# Reading side-chain swaps in a nanobody against Gp10

The target is the Gp10 protein from Eubacterium: MFKLEDISEKVFDALVYLQHPDKQVVFESWYRQDIDLTHIVFQQIEETPKSFADDEIESVEHVVSVDVFGKDSREVHKMKVDAIKYMRNAGFVWTGTGYEYLREIDYYHQELKFYYLEEL

The starting nanobody, numbered sequentially like the target: QGQLVESGGGLVQPGGSLRLSCADAGSTFGVLGMGWYRQAPGKERELVARINRYGAATYADFVKGRFTISRDNAKSTLYLQMNSLKPEDTAMYYCAKLVRESRLYARYYWGQGTRVTVSA

In silico complex, binder last:
Amino acid sequence: MFKLEDISEKVFDALVYLQHPDKQVVFESWYRQDIDLTHIVFQQIEETPKSFADDEIESVEHVVSVDVFGKDSREVHKMKVDAIKYMRNAGFVWTGTGYEYLREIDYYHQELKFYYLEEL
Amino acid sequence: QGQLVESGGGLVQPGGSLRLSCADAGSTFGVLGMGWYRQAPGKERELVARINRYGAATYADFVKGRFTISRDNAKSTLYLQMNSLKPEDTAMYYCAKLVRESRLYARYYWGQGTRVTVSA
């Protein structure tokens, strides 16, 4: 019998110190929200069990996306740097970054990818 | 959640020192960290320093080593030692605590503040 960690709660706990004093700016899952503040949307992308030789799962690999959005590129960059630091302190491995500028809504977007190996 | 009560503010000359205290009569349940914020007239409230539940401190850039945050767990009291004070440090200083309210939600609780005035 194995237990899975709540990866969403683990990510939230790592990033909670990025909360704005007046508003929530760290959210799980993909959804639309009108926020003028620089903010984060995170989600688990993959969950892959490993080691099936005797039908026992020995570990679970997790891939997580942490997406930073905002209208000020300097604020987005600072939040990106802080998010990487906090996620690494929580045991996640930073595996890559994508970025784009969303012209239609004038938003900067930094997509951070993380890996976490859960030993069972 | 209990009341946060700040003390230790006052009038001081440039170059002087003050020690702010924040007594927390409330529960420690769910508390992720505590911090000091300040607000000068006509300006937005800004972070001065915070300390997480593990004792790790973060300081705003303008502090430049002049202030030290600390916590006495036995007395449930947060401190801010302020040295080398400048007129620019004149503001209302607020104690805050960050409390987990549910699985993916946390919010700040605030004290009423203590005034610090730095003038010749």
């Amino acid at each position: 019998m194995f237990k899975l960690e709540d990866i969403s709660e683990k990510v939230f706990d790592a990033l909670v110190y990025l909360q704005h004093p007046d508003k929530q700016v760290v959210f799980e899952s993909w959804y639309r929200q009108d926020i003028d503040l620089t903010h984060i949307v995170f989600q688990q992308i993959e969950e892959t069990p490993k080691s099936f030789a005797d039908d026992e799962i020995e570990s679970v690999e997790h891939v997580v996306s942490v997406d930073v959005f905002g209208k000020d590129s300097r604020e987005v960059h600072k939040m990106k740097v802080d998010a990487i630091k906090y996620m690494r302190n929580a045991g996640f491995v930073w595996t890559g970054t994508g970025y784009e500028y969303l012209r239609e809504i004038d938003y900067y977007h930094q997509e951070l990818k993380f890996y976490y190996l859960e030993e069972l | 959640q209990g009341q946060l009560v700040e003390s230790g503010g006052g009038l001081v000359q440039p170059g002087g020192s003050l020690r702010l205290s924040c007594a927390d009569a409330g529960s420690t349940f769910g508390v992720l960290g505590m911090g000091w914020y300040r607000q000068a007239p006509g300006k937005e409230r800004e972070l001065v320093a915070r300390i997480n539940r593990y004792g790790a401190a973060t300081y705003a850039d303008f502090v430049k080593g002049r202030f030290t945050i600390s916590r006495d767990n036995a007395k449930s009291t947060l401190y801010l030692q302020m040295n080398s004070l400048k007129p620019e440090d004149t503001a209302m200083y607020y104690c805050a605590k960050l409390v987990r309210e549910s699985r993916l939600y946390a919010r700040y609780y605030w004290g009423q503040g203590t005034r610090v005035t730095v003038s010749a």

All structures and binding effects here are computed predictions, and none comes from an experiment.

## R50W + R100I + Y108F

What happens when R50W + R100I + Y108F makes the binder's CDR2 and CDR3 loops more hydrophobic? Predicted affinity falls sharply. Beforehand, binder Arg50 hydrogen-bonds to the backbone of target Tyr17, Arg100 forms salt bridges with target Glu9 and Asp13, and Tyr108 rests against target Pro21. The candidate cannot be placed reliably. Losing the polar contacts is a plausible cause, though no swap is isolated.

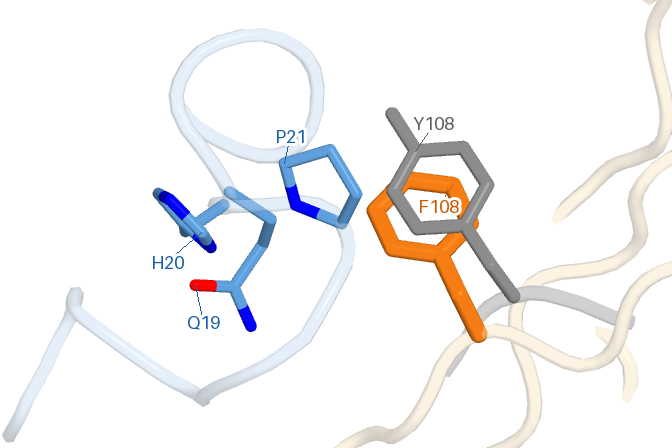
Y108F beside target Gln19, His20 and Pro21, with the old side chain gray, the new one orange and target residues blue. Only one of the repeated predictions is pictured each time, with dashes for its possible hydrogen bonds; the text follows the consensus of the predictions, so the two can differ.

## R100K

Does R100K, which keeps the positive charge, make a difference? Predicted binding is improved, and this becomes the running best. Binder Lys100 retains the salt bridges to target Glu9 and Asp13 and adds packing against Phe12. Elsewhere, binder Arg50 gains a hydrogen bond to target Tyr86, and Leu104 meets target Glu9. Lysine's slimmer tip may fit better where acidic and aromatic side chains adjoin.

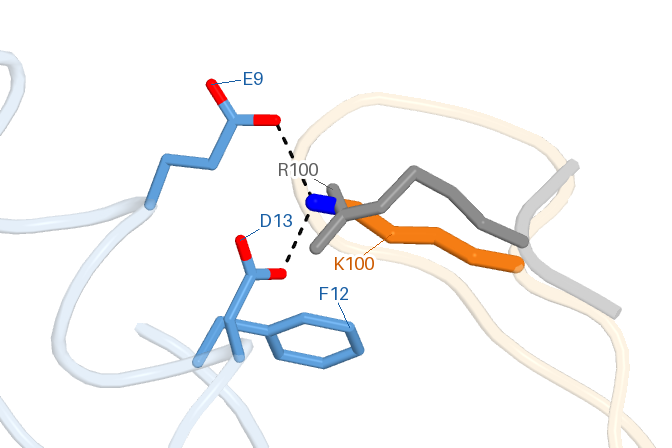
R100K with target Glu9, Phe12 and Asp13.

## L98N + R103S + L104V

How does CDR3 take L98N + R103S + L104V? The candidate underperforms badly in silico. In the running best, binder Leu98 lies against target Val16 and Tyr17, Arg103 pairs with target Asp6, and Leu104 covers target Glu9, Phe12 and Glu28. No dependable arrangement emerges afterward, perhaps because hydrophobic surface and a charge disappear together.

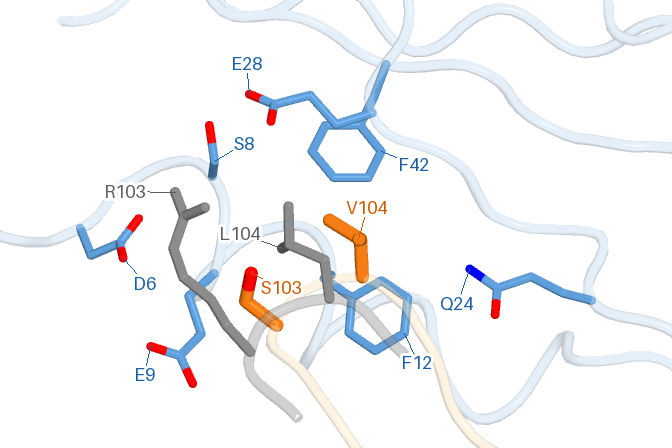
L104V and R103S laid onto the earlier pose, near target Asp6, Glu9, Phe12 and Glu28.

## N52L + Y54I

What do the aliphatic side chains of N52L + Y54I do in CDR2? Predicted affinity rises, and both swaps are carried forward. Binder Leu52 contacts target Tyr17 as Asn52 did, while Ile54 reaches the same residue where Tyr54 had no stable partner. Binder Leu32 gives up its packing there. Nonpolar cover probably suits the aromatic ring, although the credit belongs to the pair.

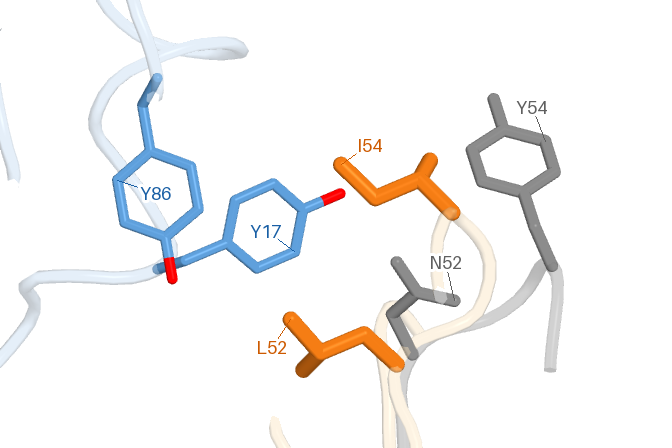
N52L and Y54I with target Tyr17 and Tyr86.

## G33A

Does adding a methyl group to CDR1 through G33A matter? It is predicted to be neutral, so the running best keeps Gly33. The glycine has no lasting target contact, and alanine only grazes target Tyr17, while binder Ile54 loses its contact with that residue. The methyl seems to offer little useful packing.

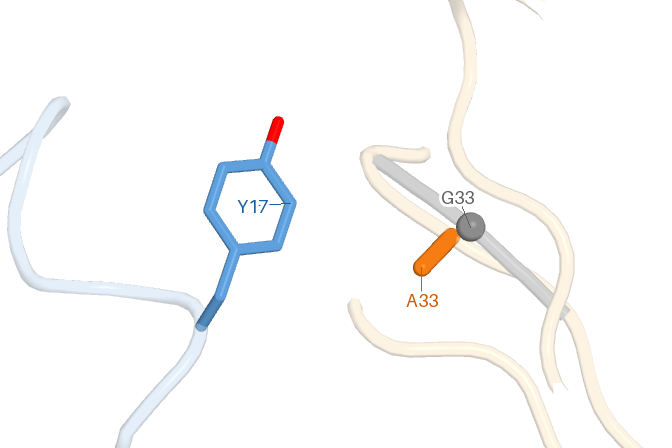
G33A beside target Tyr17.

## R50K + Y108P

What follows from R50K + Y108P, in CDR2 and CDR3? Predicted binding is greatly reduced. Binder Lys50 merely brushes target Tyr17, without arginine's hydrogen bond to the backbone. Binder Pro108 hardly reaches target Pro21, whereas Tyr108 lay along Gln19, His20 and Pro21 of that loop. Shorter reach at either position could be responsible, as could proline's constrained backbone.

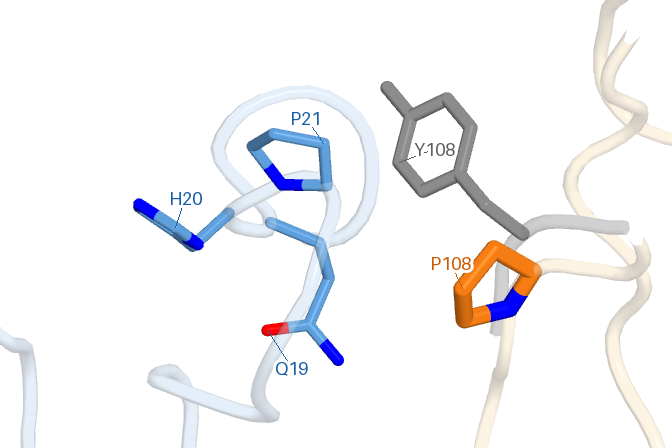
Y108P with target Gln19, His20 and Pro21.

## L52F + R103G

Where does L52F + R103G, adding a ring to CDR2 and removing a CDR3 side chain, leave us? Predicted binding is essentially unchanged, and neither swap is kept. Binder Phe52 still meets target Tyr17, but Gly103 loses the salt bridge to target Asp6 and the packing against Glu9. New contacts may compensate: binder Leu32, Ile54 and Leu98 reach target Tyr17, Tyr86 and Gln19, respectively. In this combination, at least, that salt bridge looks dispensable.

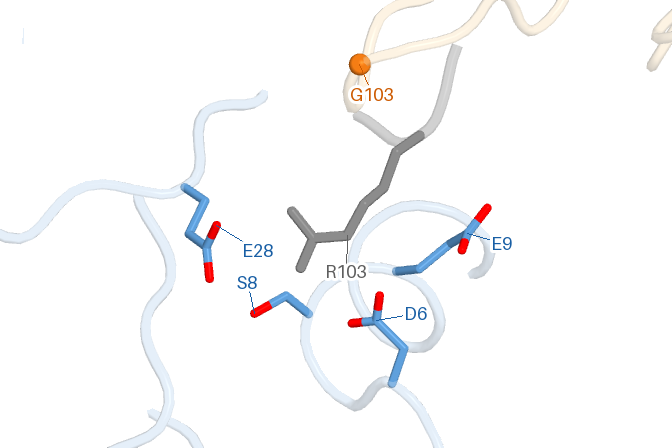
R103G with target Asp6, Ser8, Glu9 and Glu28.

## L98M + L104F

What does L98M + L104F achieve by reshaping CDR3's hydrophobic side chains? The candidate performs about level with the running best in silico and is set aside. Binder Met98 touches target Tyr17 as leucine did. Binder Phe104 keeps target Glu9, Phe12 and Glu28, extends to Ser8 and Phe42, and makes a backbone hydrogen bond to target Gln24. A broader footprint need not raise predicted affinity.

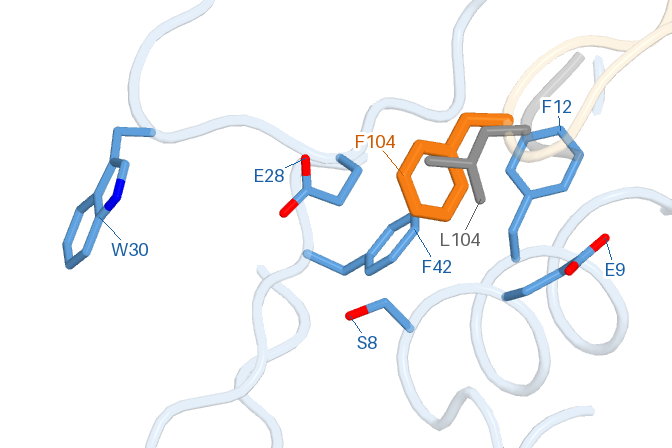
L104F among target Ser8, Glu9, Phe12, Glu28, Trp30 and Phe42.

## K100R + S102E + Y108F

How does K100R + S102E + Y108F, all within CDR3, fare? It is predicted to be strongly deleterious. The contacts do not explain this: binder Arg100 and Phe108 keep their predecessors' partners, and Glu102, like Ser102, has no steady one. An added negative charge near an acidic target patch might contribute, as might undoing R100K or removing the tyrosine hydroxyl.

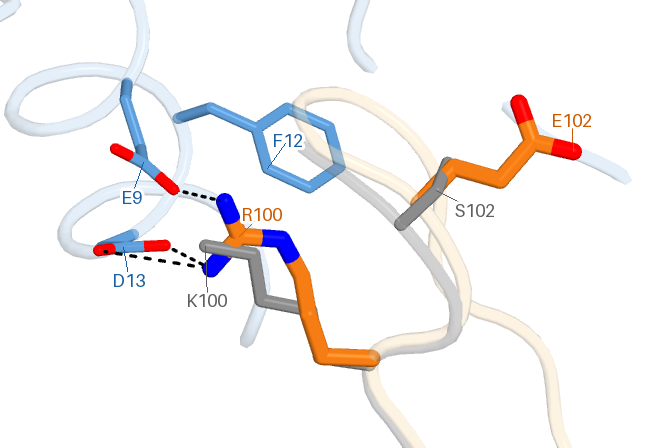
K100R and S102E with target Glu9, Phe12 and Asp13.

## L52N + L98I

What if L52N + L98I restores asparagine in CDR2 and moves a side-chain branch in CDR3? Predicted affinity falls. Binder Asn52 stays against target Tyr17, but Ile98 shifts to target Val16 and Gln19, and binder Ile54 also leaves the tyrosine. Binder Leu32 gains a backbone hydrogen bond to it and Arg50 gains packing, yet these apparently cannot replace the aliphatic cover.

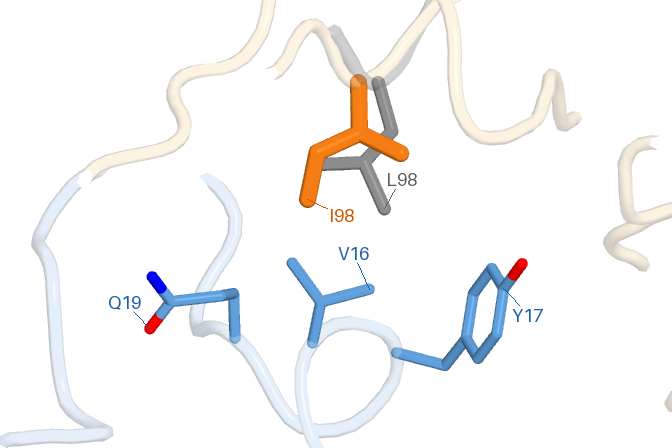
L98I with target Val16, Tyr17 and Gln19.

## L98Y + K100E + Y105F

What should we expect from L98Y + K100E + Y105F in CDR3? This set is expected to reduce affinity severely. Binder Leu98 had touched target Tyr17, and Tyr105 target Gln24, but now no trustworthy complex emerges. Repulsion is a likely contributor, since glutamate replaces the lysine that paired with target Glu9 and Asp13. The other swaps may share the blame.

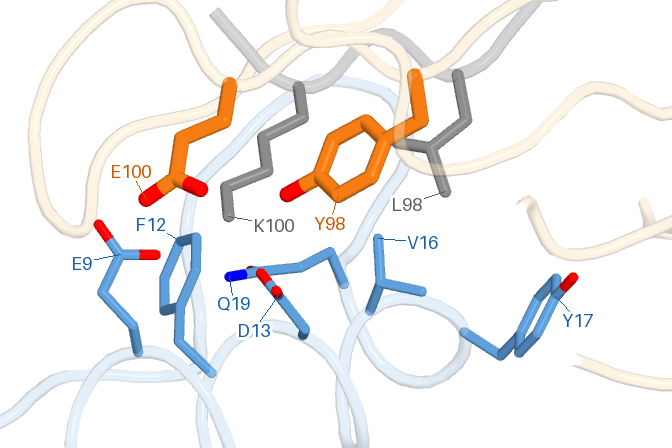
K100E and L98Y near target Glu9, Asp13, Val16 and Tyr17.

## Y105P

How does CDR3 respond to Y105P alone? Predicted binding is greatly reduced. Binder Tyr105 leans on target Gln24, whereas the proline candidate has no reliable placement. Proline removes the aromatic ring and the backbone NH and restricts rotation, so it may distort the loop that presents the neighbouring contacts.

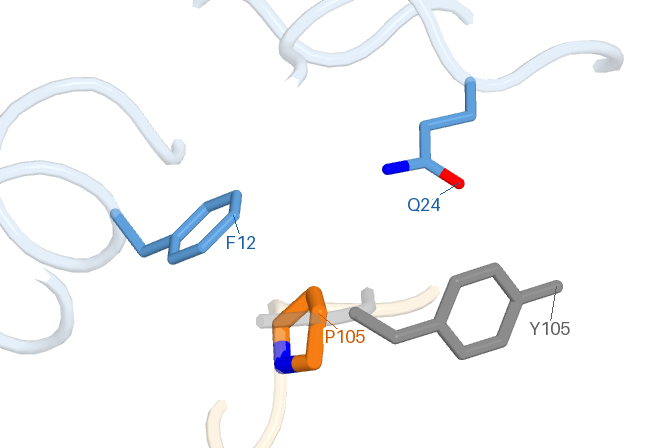
Y105P with target Phe12 and Gln24.

## Y105F

And what about Y105F at the same position? This swap is predicted to be neutral, and tyrosine stays. Binder Phe105 preserves the contact with target Gln24, while Ile54 picks up target Tyr86. The hydroxyl therefore appears unnecessary, which also makes Y105F an unlikely culprit in the earlier triple swap.

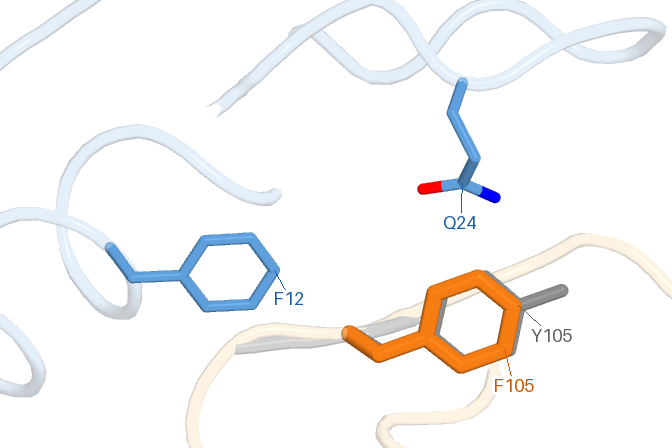
Y105F with target Phe12 and Gln24.

## A106T

What comes of A106T, which puts a branched, polar side chain in CDR3? It underperforms in silico. Binder Thr106 keeps target Phe12 and adds Val16, but its backbone hydrogen bond moves from target Gln19 to Gln24. Meanwhile, binder Leu98 loses target Tyr17 and binder Tyr108 loses target Gln19. The extra bulk seems to nudge the loop out of its fit.

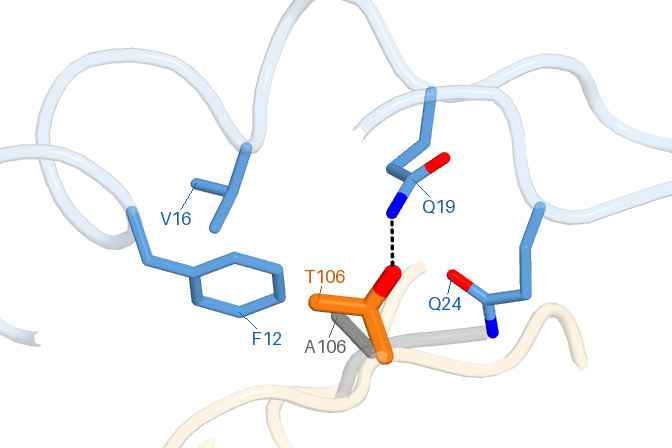
A106T among target Phe12, Val16, Gln19 and Gln24.

## L104V

What does L104V do by itself? Predicted affinity falls. Binder Leu104 spans target Glu9, Phe12 and Glu28, while the shorter valine holds only Phe12. A new salt bridge from binder Arg103 to target Glu28 does not make up the difference. Since phenylalanine was tolerated here alongside L98M, reach is probably what this CDR3 position needs.

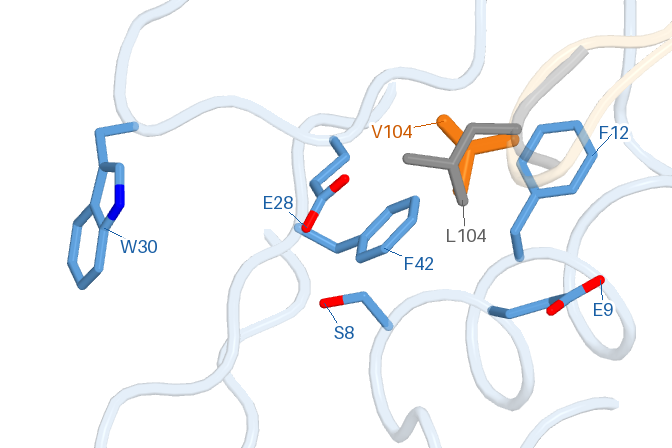
L104V near target Glu9, Phe12, Glu28 and Phe42.

## L104V + Y105S

Does the picture change with L104V + Y105S? Predicted binding is again reduced relative to the running best. Binder Val104 retains only target Phe12, and Ser105 trades target Gln24 for a glancing touch on Phe12. Valine alone could account for the decline. Serine's milder result suggests that proline's trouble at binder position 105 goes beyond losing the ring.

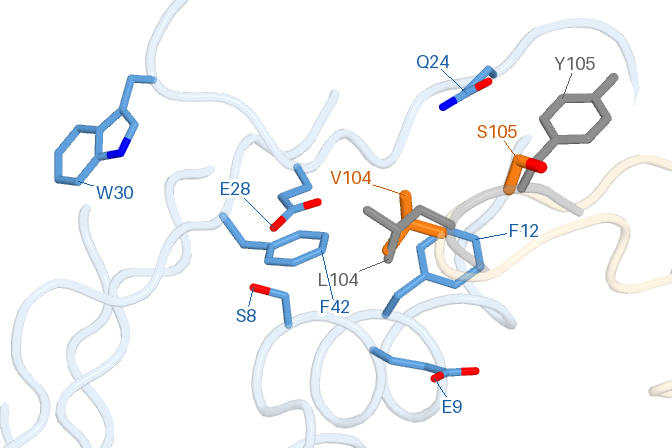
L104V and Y105S near target Glu9, Phe12, Gln24 and Glu28.

## G30N + A57I + T58N

What is the effect of G30N + A57I + T58N, spread over CDR1 and CDR2? The candidate outperforms the running best in silico and replaces it. None of these positions steadily contacts the target before or after, though binder Leu98 gains packing against target Val16. The contacts leave the improvement largely unexplained; an indirect effect on loop shape is possible.

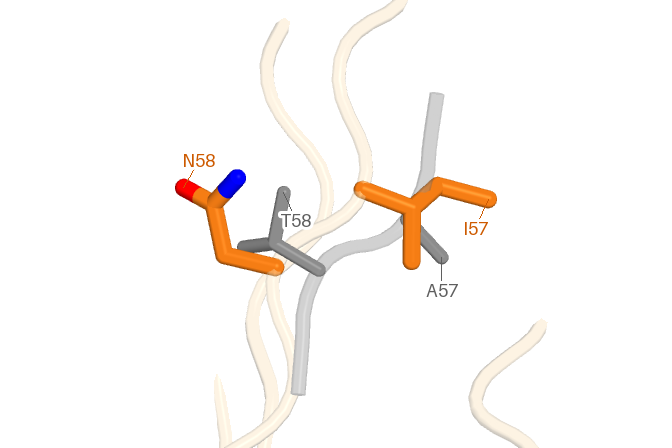
T58N and A57I, with no target residue close enough to be drawn.

## K100S

How does K100S, with its small, uncharged side chain, play out in CDR3? It is expected to reduce affinity. Binder Ser100 keeps neither the salt bridges to target Glu9 and Asp13 nor the packing against Phe12, and binder Arg103 slips off target Glu9. This supports the idea that the site prefers a long, positive side chain.

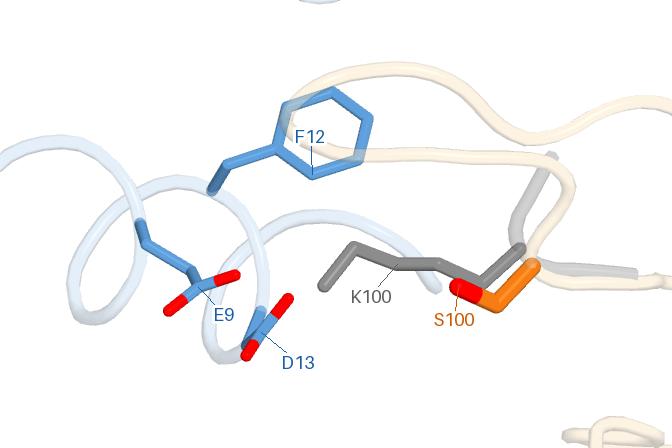
K100S with target Glu9, Phe12 and Asp13.

## R100K + N52L + Y54I + G30N + A57I + T58N

The best design overall carries these six swaps, with a confidently modelled interface and predicted binding greatly improved over the start.

Its sequence is: QGQLVESGGGLVQPGGSLRLSCADAGSTFNVLGMGWYRQAPGKERELVARILRIGAINYADFVKGRFTISRDNAKSTLYLQMNSLKPEDTAMYYCAKLVKESRLYARYYWGQGTRVTVSA

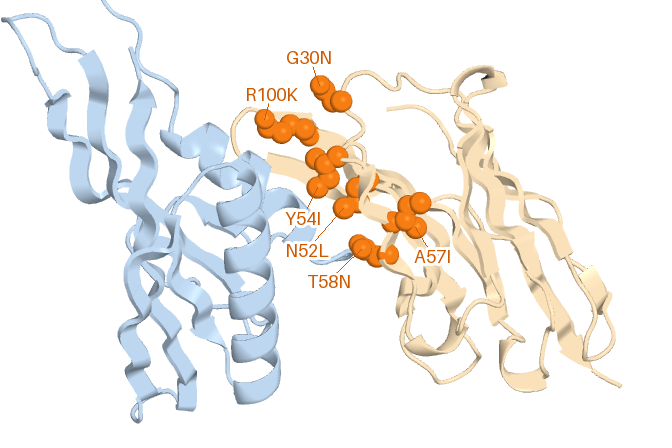
The final complex, with the target pale blue, the binder pale orange and side chains that differ from the start as orange spheres.

So what does Gp10 want from a binder? The predictions favor a long, positive side chain at binder position 100, facing target Glu9 and Asp13, with lysine ahead of arginine. Around target Phe12, they favor leucine's reach at binder position 104 and a small alanine at 106. Around target Tyr17, they favor nonpolar cover from binder Leu52, Ile54 and Leu98, with Arg50 bonding to the target backbone.

Binder Tyr37, Tyr108 and Trp110 supply aromatic surfaces for target Pro21, and binder Arg45 pairs with target Asp22, though none is tested alone. Binder position 105 accepts tyrosine or phenylalanine, and the swaps at 30, 57 and 58 are supported only as a group.

The predictions argue against proline at binder position 105, threonine at 106, and short side chains at 100 or 104. Less certainly, because they appear only in combinations, they also disfavor acidic residues at 100 or 102 and replacements for Arg50 or Tyr108.